Minibinder edits against bacterial FabZ

The target is 3-hydroxyacyl-[acyl-carrier-protein] dehydratase FabZ, an enzyme of bacterial fatty acid synthesis. The site is a largely hydrophobic surface of loops, helices and strand, with some charged side chains. A 63-residue minibinder lies against it with two helices.

Target sequence: MDHNEILELLPHRYPFLLVDRISDFVADESITCIKNCTINEPFFQGHFPGEPIMPGVLILEAMAQAGILFAKKTEPSLKDSLLVFAGMDKVKFRRPVRPGDQLLMKLTLLKKKANIWKMKGETFVDGKIVAEAELMAAVQKEE

Starting binder: SREERYLRREQRSFQRFFKKLRREIREEGGEDAEERLRFVRREYRSLMFLFRLAFESVRRREQ

Structure prediction before any mutation:
Amino acid sequence: MDHNEILELLPHRYPFLLVDRISDFVADESITCIKNCTINEPFFQGHFPGEPIMPGVLILEAMAQAGILFAKKTEPSLKDSLLVFAGMDKVKFRRPVRPGDQLLMKLTLLKKKANIWKMKGETFVDGKIVAEAELMAAVQKEE
Amino acid sequence: SREERYLRREQRSFQRFFKKLRREIREEGGEDAEERLRFVRREYRSLMFLFRLAFESVRRREQ
């Protein structure tokens, strides 16, 4: 795992870069990524006073970033391509995420067809599922 | 910049997705439709807040 690799593959930066580490990768099959949720995350502002809870949609964005990493690692020719969130389905939020939680985000390939990558995303904290979704990313051509 | 171009495209994609999601909830209706719409609006605000901070960070980084 190499954090410089994340910076090379993802255009996201602070405060929108939501993947801290790649912990496992199997080409054409799956990737596992880590995001540490800390008390200093900017998205806790107003969410919620006296009770910080990570917004569910940002867990989904973090999984989408992990999916982009998966696609670019599986197909290195995509390294300089823009892969953009194209949609999600079957979204479920199972447990709240709070400061101190470490998100383990597992993305598994469901289907790739033309420029679309469809993946199943599952996020765990302490071995328990907190969120899941089917995610789609689309390869964009420059120009 | 590449970062800024990506942010704009992703923001637009989410805006379209949330617009479609709200429409679908209204069309389906049901006993909890208003609660689902409120939840979706809160999620959208949180996401758009983070996009705003990201765009501000791009401007600072490119000074």

All structures and binding outcomes here are computed predictions, not measurements. Each round makes one edit to the binder and is compared with the current lead, initially the starting design.

Round 1 is F18N, in the binder's first helix, where Phe18 rests against target Val57. The modelled interface deteriorates sharply. With asparagine, no reliable bound arrangement is predicted, possibly because a small polar amide cannot replace the ring's hydrophobic cover.

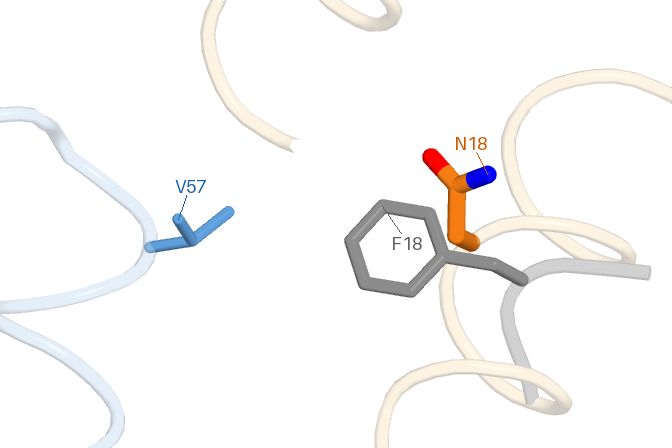
F18N beside target Val57, with the old side chain in gray, the new one in orange and target residues in blue. In every panel, a dashed line is a polar contact in that particular model; the text goes by what most predictions agree on, which may be fewer bonds.

Round 2, F49M, moves to the second helix, where Phe49 lies against target Gln45. The modelled interface holds about level, and the edit is not kept. Methionine touches target Phe43 instead, so a flexible nonpolar chain seems an adequate substitute.

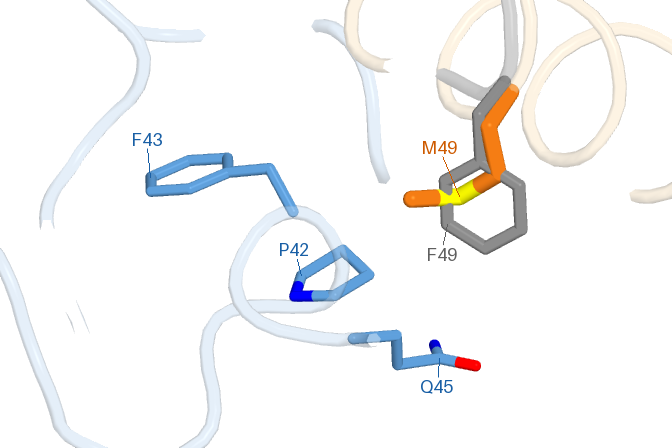
F49M with target Pro42, Phe43 and Gln45.

In round 3, L53W enlarges a second-helix leucine that contacts target Pro42. The modelled interface deteriorates. Tryptophan keeps Pro42 and also reaches target Pro15, so lost contact is not the explanation; the ring may be an awkward fit.

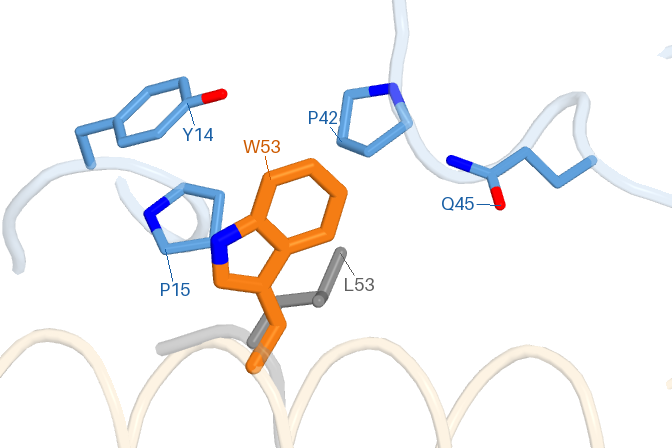
L53W with target Tyr14, Pro15, Pro42 and Gln45.

Round 4 tries R42V on a second-helix arginine that only grazes target Phe48. There is little change in the modelled interface, and arginine stays. Valine does settle against Phe48, but that contact apparently adds little.

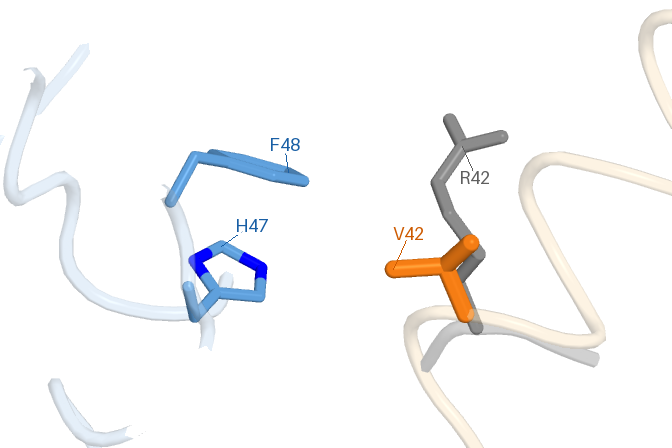
R42V near target His47 and Phe48.

Round 5, F49R, puts a positive charge in place of the ring beside target Gln45. The result is a large deterioration in the modelled interface. Arginine hydrogen-bonds to the backbone of Gln45, which seems a poor exchange for nonpolar packing.

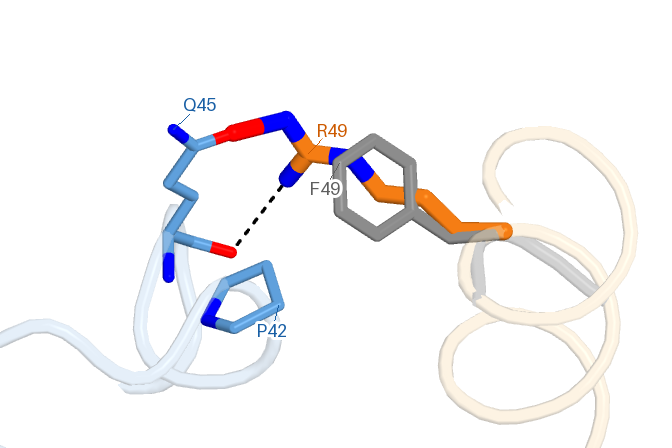
F49R with target Pro42 and Gln45.

Round 6 replaces the same ring, against target Gln45, through F49I. The modelled interface deteriorates greatly. Isoleucine finds no lasting contact, and binder Leu53 loses target Pro42. Since methionine is tolerated, this position probably needs reach as well as hydrophobicity, and isoleucine is shorter and branches near the backbone.

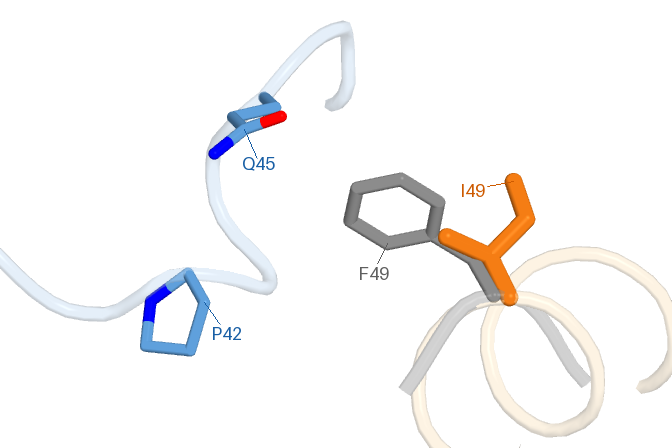
F49I with target Pro42 and Gln45.

Round 7 is L50F. Leu50, in the second helix, sits among target Pro15, Phe16, Pro42 and Leu58. The modelled interface deteriorates by a wide margin. Phenylalanine trades Pro42 for target Leu18 and Phe43, while binder Leu47 loses target Phe16 and binder Phe17 gains target Val91. These shifts suggest that the ring is too bulky and displaces the binder.

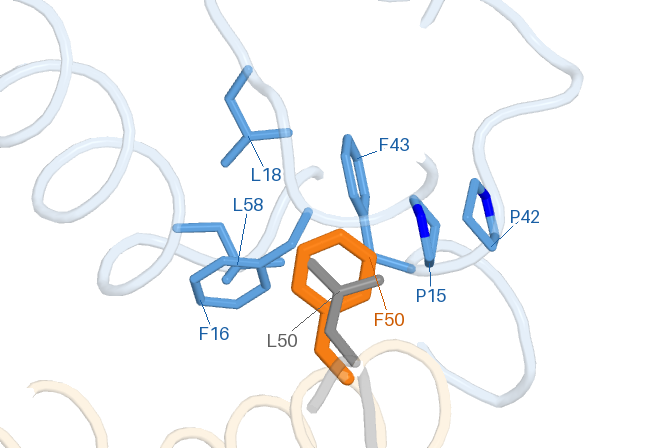
L50F among target Pro15, Phe16, Leu18, Pro42, Phe43 and Leu58.

In round 8, R9Y changes a first-helix arginine lying on target Val84. The modelled interface is essentially unchanged, so the edit is dropped. Tyrosine covers target Leu82 as well as Val84, and binder Ser13 gains target Ala86, but binder Leu47 loses target Phe16. Gains and losses may cancel.

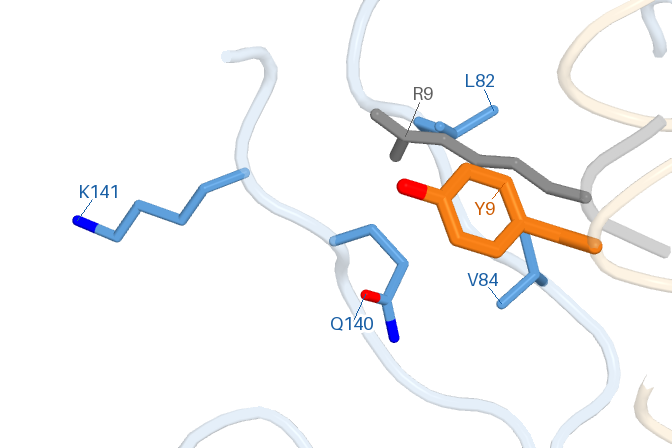
R9Y with target Leu82, Val84, Gln140 and Lys141.

Round 9, F14S, concerns a first-helix ring that nestles against target Val57, Phe85 and Met88. The modelled interface deteriorates severely. The serine variant has no dependable predicted placement, probably because so small a side chain leaves this hydrophobic patch unfilled.

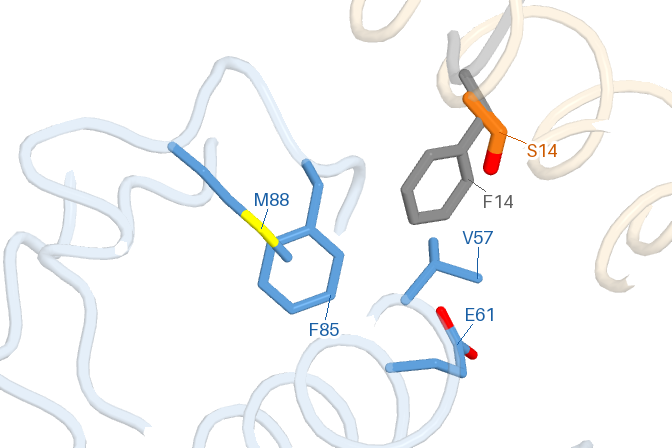
F14S with target Val57, Glu61, Phe85 and Met88.

Round 10 applies F14W to the same ring against target Val57, Phe85 and Met88. The modelled interface improves, and this design becomes the current lead. Tryptophan keeps those partners, and both touches and hydrogen-bonds to target Glu61. Binder Arg9 also gains packing and a salt bridge with target Glu143. The indole likely suits a hydrophobic pocket with an acid alongside, since it offers a broad nonpolar face and an NH donor.

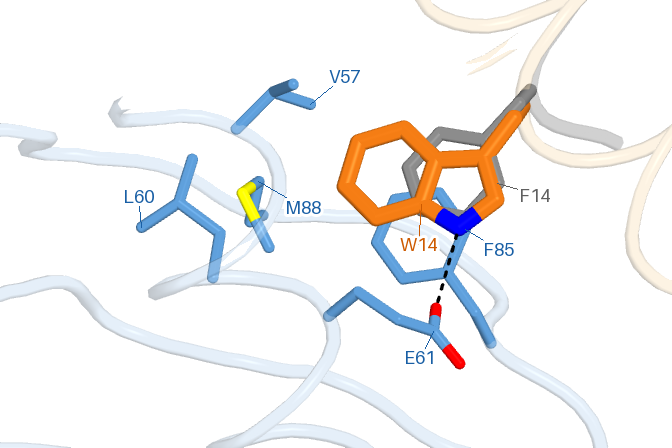
F14W with target Val57, Leu60, Glu61, Phe85 and Met88.

Round 11 makes A54V in the second helix, where Ala54 meets target Phe16. Against the current lead, the modelled interface deteriorates sharply. Valine adds target Pro15, but binder Arg9 loses target Leu82, and binder Arg61 loses its hydrogen bond to the backbone of target Tyr14. The branched side chain may prop the helix away from a close fit.

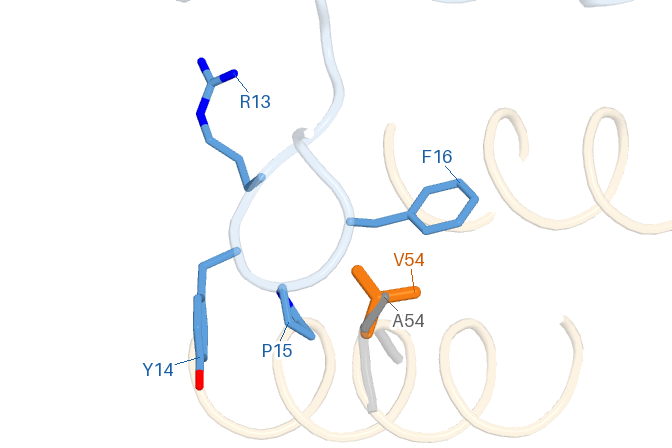
A54V with target Arg13, Tyr14, Pro15 and Phe16.

Round 12, Y6F, removes a hydroxyl in the first helix. In the current lead, Tyr6 touches target Pro11, His12, Leu82, Leu83 and Val84 and hydrogen-bonds to the Leu83 backbone. The modelled interface stays much the same, and the edit is set aside. Phenylalanine retains only Pro11, His12 and Leu82, and binder Leu50 loses target Pro42. The tyrosine's hydrogen bond appears to bring little net benefit.

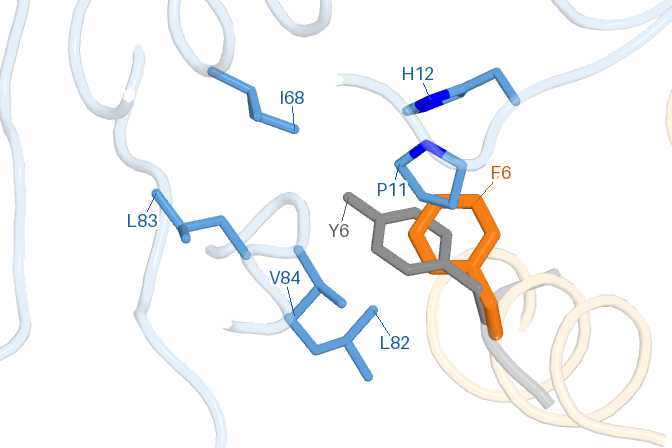
Y6F with target Pro11, His12, Ile68, Leu82, Leu83 and Val84.

In round 13, L50A shortens the leucine among target Pro15, Phe16, Pro42 and Leu58. The modelled interface hardly moves, and leucine is retained. Alanine still touches Phe16 and Leu58; binder Arg42 gains target Phe48, while binder Arg9 lets go of target Glu143. This spot seems to accept lost bulk more readily than added bulk.

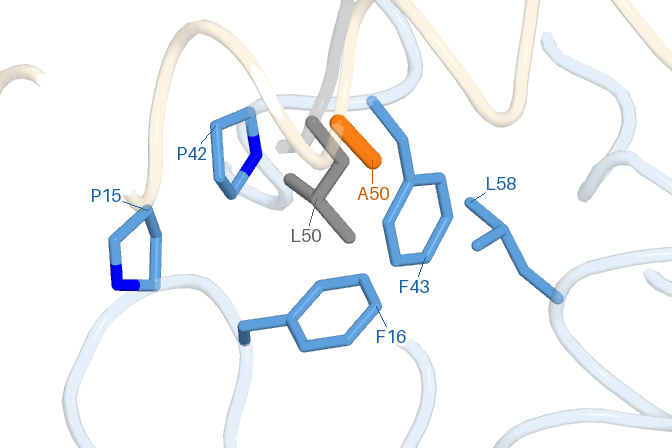
L50A with target Pro15, Phe16, Pro42, Phe43 and Leu58.

Round 14, L50Q, places an amide at that leucine's position by target Pro15, Phe16, Pro42 and Leu58. The modelled interface is again about level, leaving the current lead in place. Glutamine contacts Phe16 and Leu58 and hydrogen-bonds to the Pro15 backbone, while binder Arg9 loses its packing against target Glu143. Size probably matters more here than polarity.

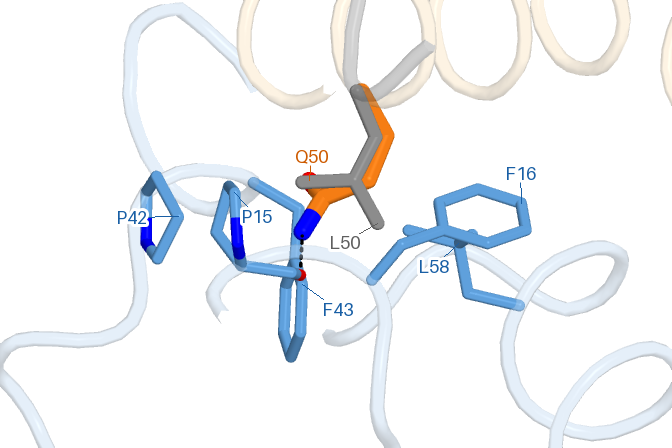
L50Q with target Pro15, Phe16, Pro42, Phe43 and Leu58.

Round 15 is W14Q, replacing the indole that contacts target Val57, Phe85 and Met88 and hydrogen-bonds to target Glu61. A steep deterioration of the modelled interface follows. As with serine, the prediction finds no trustworthy complex. Glutamine can donate a hydrogen bond too, so the missing ingredient is probably the large nonpolar ring.

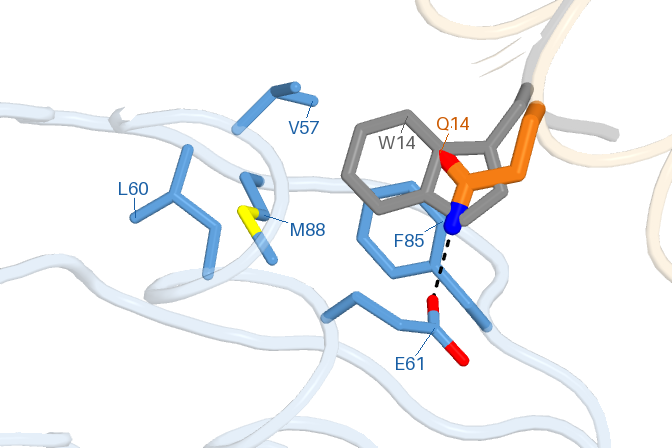
W14Q with target Val57, Leu60, Glu61, Phe85 and Met88.

Round 16, Y6Q, returns to the tyrosine that touches target Pro11, His12 and Leu82 through Val84 and bonds to the Leu83 backbone. The modelled interface improves, and the edit joins F14W in the current lead. Glutamine keeps that hydrogen bond along with Pro11, His12 and Leu82. Binder Arg2 and Glu3 now reach target Pro11, and binder Trp14 reaches target Leu60. A slimmer side chain may let the helix seat more closely than either ring allows.

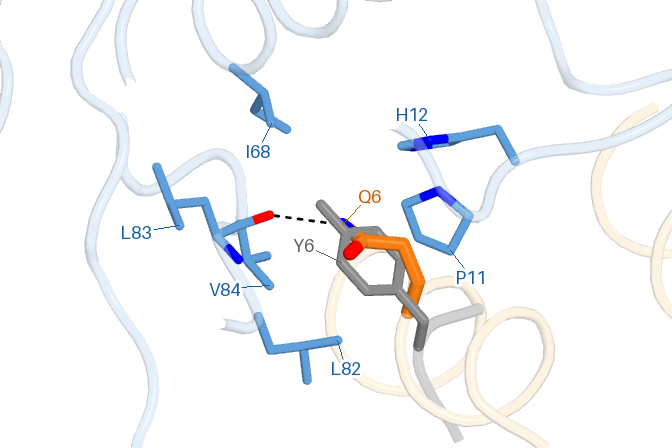
Y6Q with target Pro11, His12, Ile68, Leu82, Leu83 and Val84.

The best design overall carries F14W and Y6Q. Its modelled interface is greatly improved over the start and is predicted with confidence.

Final binder: SREERQLRREQRSWQRFFKKLRREIREEGGEDAEERLRFVRREYRSLMFLFRLAFESVRRREQ

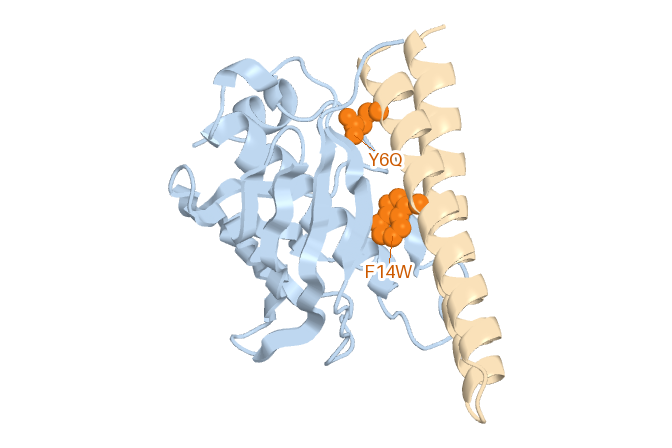
The final complex, with the target in pale blue, the binder in pale orange and the side chains that differ from the start as orange spheres.

On the binder's first helix, the predictions favor an aromatic anchor at position 14, against target Val57, Phe85 and Met88. Tryptophan, which also bonds to target Glu61, is the best tried. They also favor keeping Phe18 over target Val57, and glutamine at binder position 6 to reach the backbone of target Leu83. Small or medium polar replacements at binder positions 14 and 18 are ones to avoid.

On the second helix, the predictions favor modest side chains facing target Pro15, Phe16 and Pro42: leucine, alanine or glutamine at binder position 50, leucine at 53 and alanine at 54. Each enlargement tried there weakens predicted binding despite making new contacts. Binder position 49 suits phenylalanine or methionine rather than arginine or isoleucine, while positions 9 and 42 tolerate the one alternative tried at each. Binder Glu43, which bonds to the backbone of target Gly56 and Val57, persists from start to finish, but its contribution is untested.